Edits to a minibinder against a C. elegans neurotrophic factor homolog

The target is the mesencephalic astrocyte-derived neurotrophic factor homolog from Caenorhabditis elegans.

Target sequence: AAPQCEVCKKVLDDVMAKVPAGDKSKPDAIGKVIREHCETTRNKENKFCFYIGALPESATSIMNEVTKPLSWSMPTEKVCLEKLKGKDAQICELKYDKPLDWKTIDLKKMRVKELKNILGEWGEVCKGCTEKAELIKRIEELKPKYVKEEL

Starting binder sequence: PLDPEDQRILDLMKDQINKLLNAGPSAERLQEQAMRRLRAFLERHGLDADAEIAEFMRQYRAEQAQ

Predicted structure:
Amino acid sequence: AAPQCEVCKKVLDDVMAKVPAGDKSKPDAIGKVIREHCETTRNKENKFCFYIGALPESATSIMNEVTKPLSWSMPTEKVCLEKLKGKDAQICELKYDKPLDWKTIDLKKMRVKELKNILGEWGEVCKGCTEKAELIKRIEELKPKYVKEEL
Amino acid sequence: PLDPEDQRILDLMKDQINKLLNAGPSAERLQEQAMRRLRAFLERHGLDADAEIAEFMRQYRAEQAQ
């Protein structure tokens, strides 16, 4: 099955599981649970929370576009695909990272964006990198620090 | 230096402001609100907010000239 809007669906499913049964028709109560849930999110889920305005650091908010359809009992996947995707394309573009298989990976076949994501996951930057080969070289230099290899 | 999660949030705030600035004068209220939140974030984390905002704006203007 195609995992469209997978981060959005996962977060909203987790949120709705936490909303007390008597509050599931109340947008404000749902919104409170979203904001509380978002306080503990990391990585892609934290980005989702930022994009919908559930973090105090975000200056814009589409929280009403999230809480209202949820309060109508709309399935979370439908909320993501039909209500949120059109409001901010970044929301459904979020995907969980798959663990890289370092035994079979070919860095030369990867996109520049994917190579930058590897460095970003390690918390590293590639100063002055303008070419793909430079990114690959940096990743190979750092690989022993971040990648465990087994026989 | 910020931990990785706080750095991620800072990057998101800068990206959001970049988009608001690109929207032009019609987004002025949101631009001001976003800059206020950025300043507060920088100050909470012990960074020099004036220096960081000045560098962000310099980079933004340089990108617009490209």

All structures and changes in binding described here are computed predictions, and none has been checked by experiment.

The starting binder is our first template, and the first variant is Q16L+L30Q. Binder Gln16, on helix 1, lies against target Phe50 and Ala59 and hydrogen-bonds to Ser58, Thr60 and the Ala59 backbone. Binder Leu30, on helix 2, touches target Thr60. The pair is predicted to diminish binding sharply, and no reliable complex emerges. Leucine's inability to make those hydrogen bonds is a plausible cause, though L30Q may contribute.

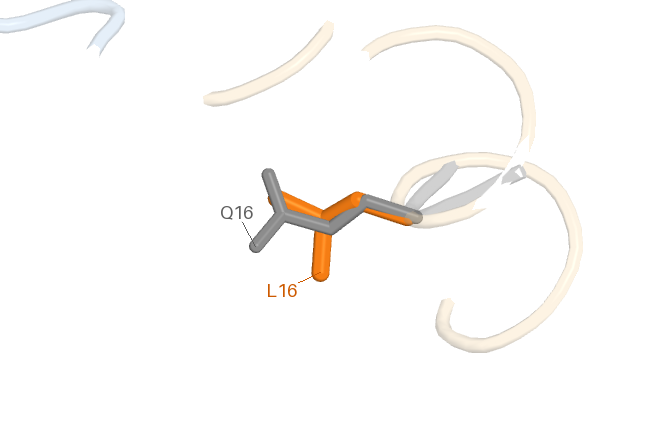
The Q16L site, with the old side chain gray and the new one orange; target residues, blue in other close-ups, are too distant to be drawn. In every panel, a dashed line is a polar contact in that particular model; only those that persist from model to model count as bonds in the text.

Q16S+K19Q changes the same glutamine along with binder Lys19, which hydrogen-bonds to target Gln90. This variant ranks far lower than the template, and its placement is uncertain. Serine is polar, but probably too short to reach the target's Ser58 to Thr60 loop.

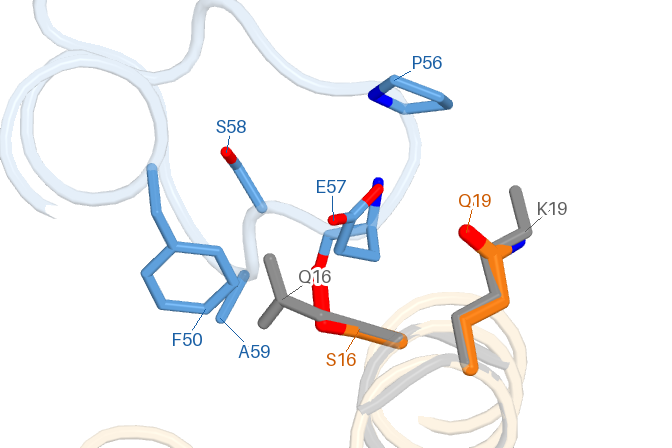
Q16S+K19Q, with target Phe50 and Pro56 through Ala59.

In E5D+F41K, one edit replaces Glu5 on helix 1, which forms a salt bridge with target Arg42 and a hydrogen bond to the Asn43 backbone. The other replaces Phe41 on helix 2, which rests on target Glu57. The modelled interaction gets weaker. The binder docks differently, with its Asp5 at target Lys47 and Tyr51 and its Lys41 salt-bridged to Glu57. The new ion pair apparently does not make up for the original arrangement.

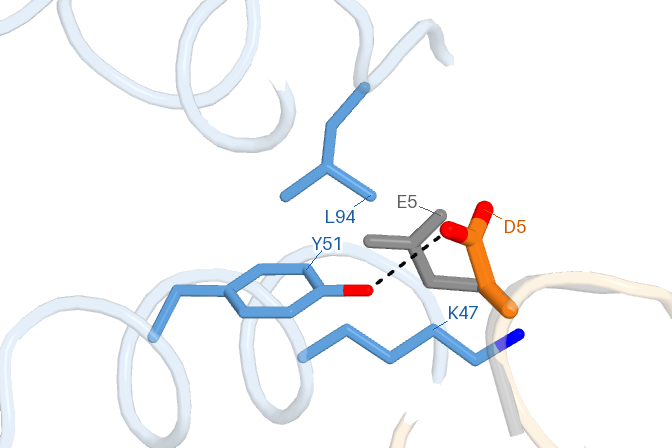
E5D, with target Lys47, Tyr51 and Leu94.

E5Q+Q16E removes the charge facing target Arg42 and adds one facing the Ser58 to Thr60 loop. Predicted binding is essentially unchanged, so the template stays. Binder Gln5 still touches Arg42 and hydrogen-bonds to target Asn46 and the Thr41 backbone, while binder Glu16 bonds to target Thr60 and the backbone of Ala59 and Thr60. Binder Leu20 also reaches Thr60, but binder Arg8 comes near the similarly charged target Lys47, so gains and losses may cancel.

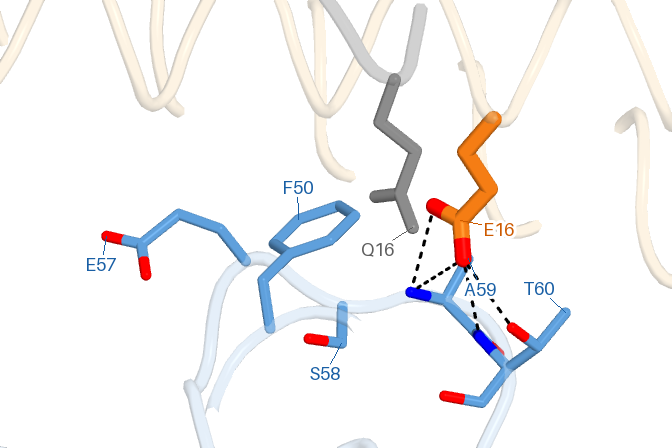
Q16E, with target Phe50 and Glu57 through Thr60.

D15L+A34M alters two peripheral binder residues: Asp15 on helix 1 grazes target Gln90, and Ala34 on helix 2 just reaches target Ala59. The edits are predicted to impair binding severely, leaving no dependable model of the complex. Such light original contacts do not explain the loss.

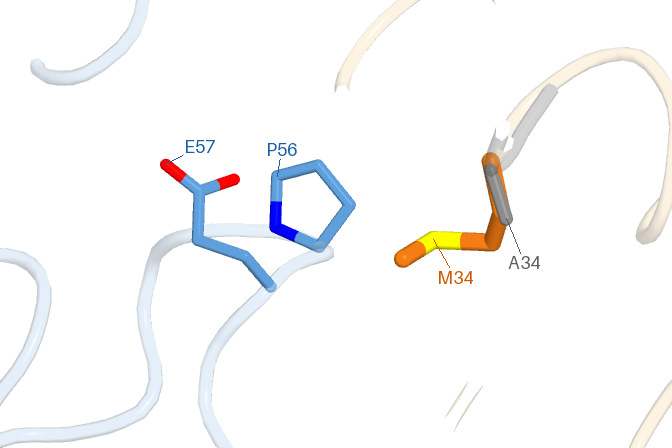
A34M, with target Pro56 and Glu57.

E5Y+I9Q replaces the binder's salt-bridge partner for target Arg42 and, a helical turn along, Ile9, which leans on target Glu57. The variant ranks far lower and cannot be placed with confidence. Losing an ion pair and a nonpolar contact together may loosen this end of helix 1.

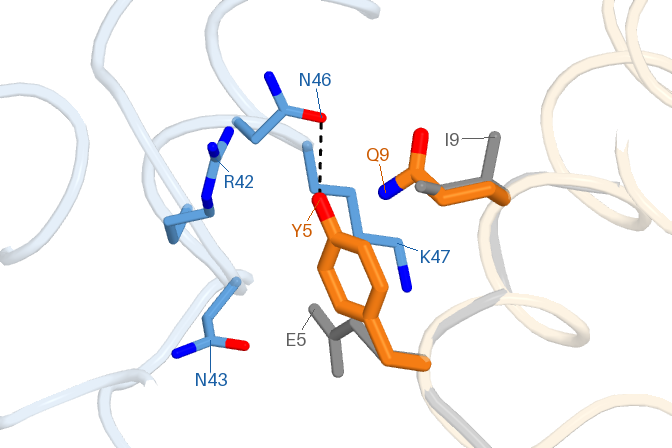
E5Y+I9Q, with target Arg42, Asn43, Asn46 and Lys47.

Q16S alone shortens the side chain that hydrogen-bonds to target Ser58, Ala59 and Thr60. The modelled interaction gets much weaker, with no well-defined docking. This edit is thus enough to account for the Q16S+K19Q result, and it suggests that binder position 16 needs reach as well as polarity.

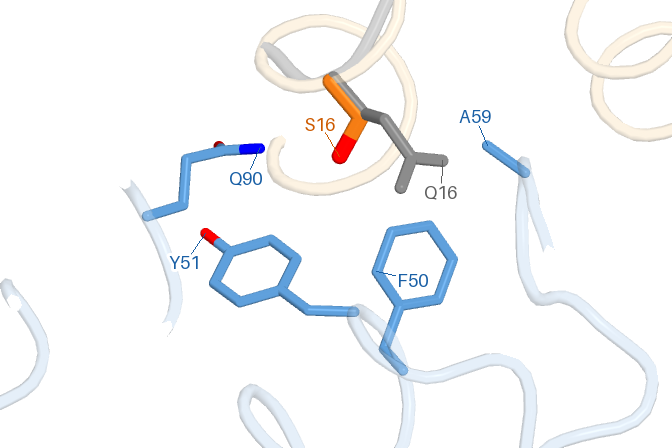
Q16S, with target Phe50, Tyr51, Ala59 and Gln90.

Q16E+R37K edits that glutamine together with Arg37 on helix 2, which touches target Ala59 and hydrogen-bonds to the Pro56 and Ser58 backbone. The pair is predicted to boost binding greatly and becomes the template. Binder Glu16 bonds to target Ala59 and Thr60 as it did before, while binder Lys37 keeps the arginine's contacts and also settles against target Ser58. A carboxylate suits backbone NH groups and an amine suits carbonyls, so the two may grip the loop in complementary ways. Q16E brought no gain alongside E5Q, but neither of the present edits is isolated.

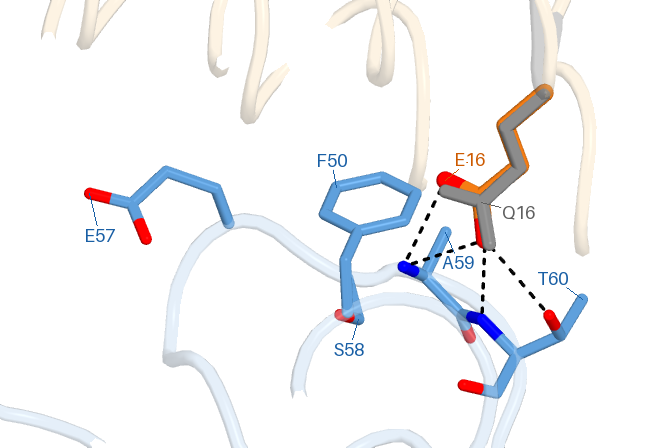
Q16E in the Q16E+R37K variant, with target Phe50 and Glu57 through Thr60.

Q33K changes a helix 2 glutamine that only brushes target Ala59. It ranks higher and is carried into the template. Binder Lys33 now lies against Ala59 and hydrogen-bonds to its backbone, so the longer side chain probably adds another hold on the same loop.

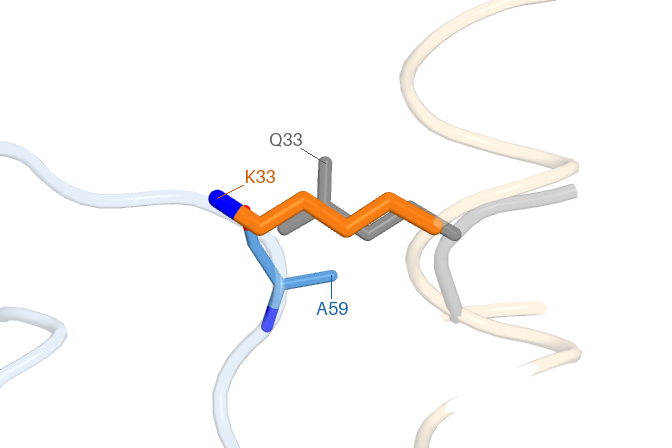
Q33K, with target Ala59.

L12F+E16V alters the middle of helix 1, where Leu12 nestles among target Lys47, Phe50 and Tyr51, and Glu16 bonds to target Ala59 and Thr60. It is predicted to diminish binding heavily, and the model gives no trustworthy arrangement. Valine cannot supply the glutamate's hydrogen bonds, and phenylalanine may crowd the target helix.

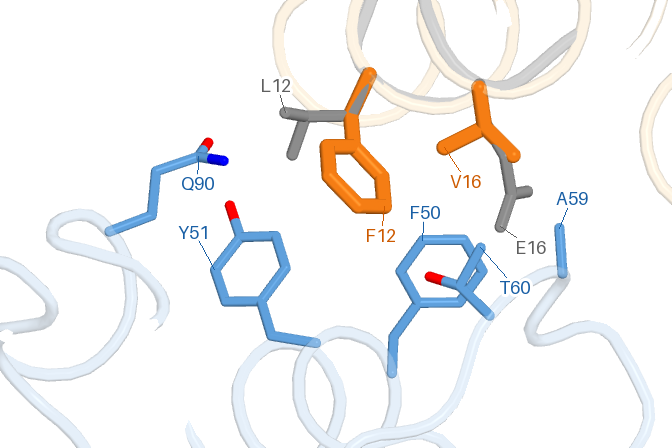
L12F+E16V, with target Phe50, Tyr51, Ala59, Thr60 and Gln90.

E5Q+R8Q neutralizes two helix 1 residues: Glu5, paired with target Arg42, and Arg8, which lies along target Asn43 and Lys47. The modelled interaction gets stronger, and both edits join the template. Binder Gln5 hydrogen-bonds to target Asn46 and the Thr41 backbone while still touching Arg42, and binder Gln8 bonds to the target Asn43 backbone. These bonds, with less positive charge near Lys47, may outweigh the lost salt bridge, although the credit cannot be divided between the edits.

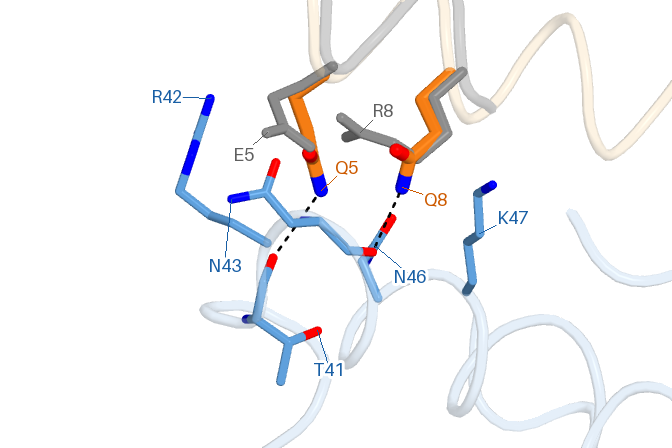
E5Q+R8Q, with target Thr41, Arg42, Asn43, Asn46 and Lys47.

E16I+K37L puts aliphatic side chains in place of binder Glu16, bonded to target Ala59 and Thr60, and binder Lys37, bonded to the target Pro56 backbone. The variant ranks far lower, with no convincing bound structure. Neither new side chain can hydrogen-bond, which likely leaves the loop's polar groups short of partners.

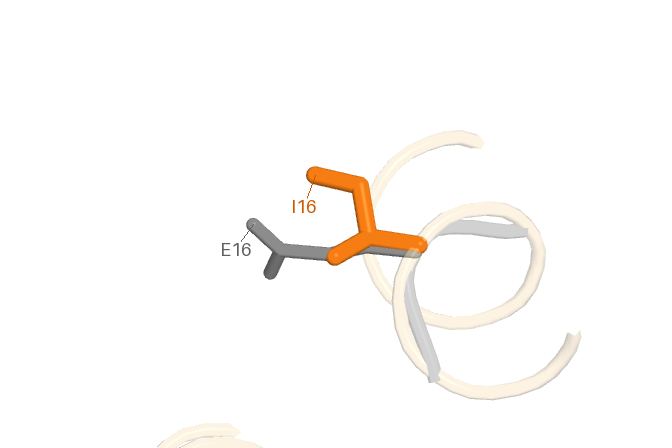
The E16I site, with no target residue near enough to be drawn.

M13N+K37L combines the same lysine replacement with an edit to Met13 on helix 1, which contacts target Phe50 and Glu57. It is predicted to impair binding greatly. Binder Asn13 hardly reaches either partner, and binder Leu37 retains only target Ala59. Binder Gln5, Leu20 and Phe41 lose packing too, suggesting that the loosening spreads across the interface.

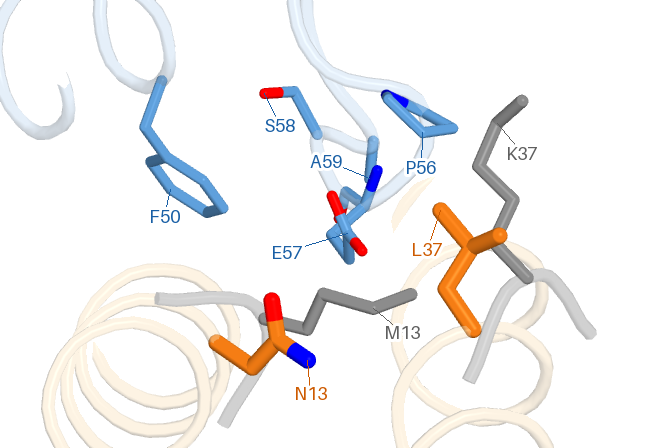
M13N+K37L, with target Phe50 and Pro56 through Ala59.

Q5Y+L12V replaces binder Gln5, hydrogen-bonded to target Thr41 and Asn46, and binder Leu12, seated on target Lys47, Phe50 and Tyr51. The modelled interaction gets weaker. The tyrosine touches target Arg42 and Asn46 without hydrogen bonds, the valine misses Tyr51, and binder Leu20 leaves target Thr60. Either the missing bonds or the thinner packing could be responsible.

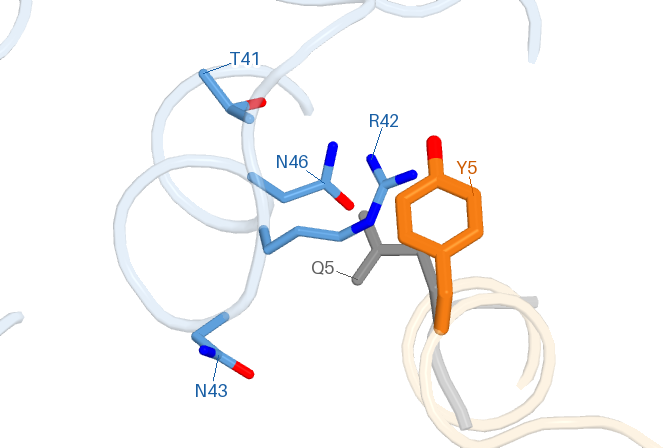
Q5Y, with target Thr41, Arg42, Asn43 and Asn46.

Q5E+M13H restores the original glutamate opposite target Arg42 and replaces the methionine lying on target Phe50 and Glu57. This variant ranks far lower, and its binding mode is unresolved. Histidine may be too rigid and polar to stand in for methionine, but the reversion could also matter.

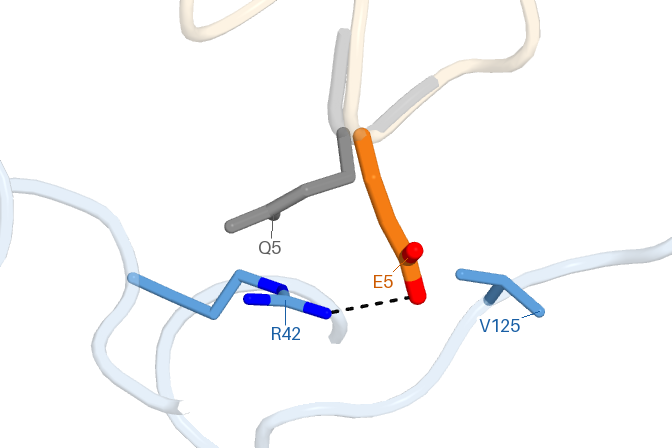
Q5E, with target Arg42 and Val125.

I9M lengthens the helix 1 side chain that rests on target Glu57. Predicted binding stays about level, and the edit is not kept. Binder Met9 reaches target Phe50 as well, but binder Lys33 loses its backbone hydrogen bond and Gln5 and Phe41 lose packing, which may offset the gain.

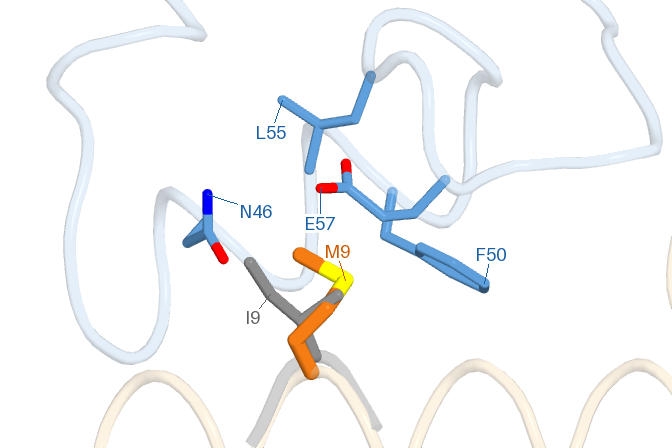
I9M, with target Asn46, Phe50, Leu55 and Glu57.

I17A+P25G trims Ile17 on helix 1 and Pro25 in a binder loop, neither in steady contact with the target. The variant ranks about the same, and the template is retained. The new residues make no steady contact either, which probably explains the tolerance, although binder Gln5 slips off target Arg42.

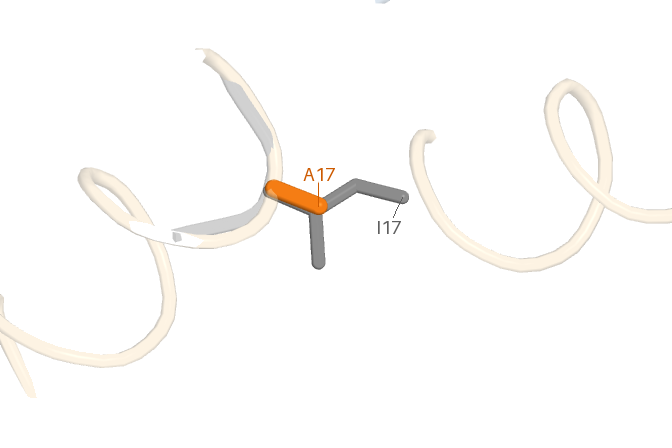
The I17A site, with no target residue within drawing distance.

The best design overall carries E5Q+R8Q+Q16E+Q33K+R37K. It ranks far higher than the start and has a confidently predicted interface.

Final binder sequence: PLDPQDQQILDLMKDEINKLLNAGPSAERLQEKAMRKLRAFLERHGLDADAEIAEFMRQYRAEQAQ

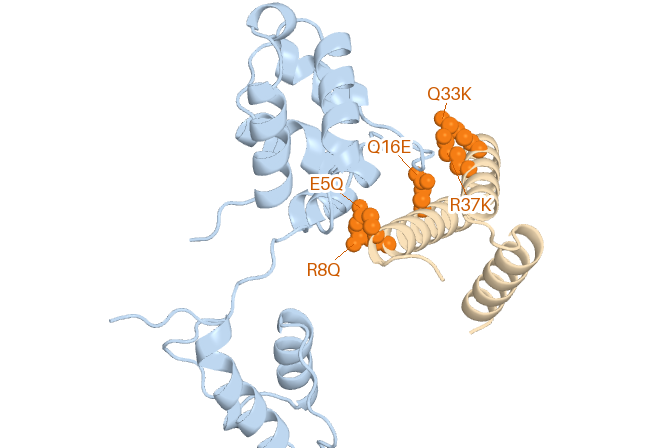
The whole final complex, with the target pale blue, the binder pale orange and side chains that differ from the start as orange spheres.

The predictions favor a binder that offers long, polar side chains to the target's Pro56 to Thr60 loop, especially its backbone: glutamate at binder position 16 and lysines at 33 and 37. Beside these, they favor nonpolar packing, with binder Leu12 on target Lys47, Phe50 and Tyr51, and binder Met13 on target Phe50 and Glu57. Binder position 9 accepts isoleucine or methionine, and at 5 and 8 a pair of neutral glutamines suits the target's Thr41 to Lys47 stretch. Around this core, binder Leu20 and Leu30 cover target Thr60, binder Phe41 and Arg44 meet target Glu57, and binder Lys19 bonds to target Gln90, though their individual contributions are untested.

The clearest thing to avoid is a short or nonpolar side chain at binder position 16. Leucine at 37, polar replacements at 13, phenylalanine or valine at 12, aspartate or tyrosine at 5, and D15L+A34M also go with weaker predicted binding, but those warnings rest on paired edits.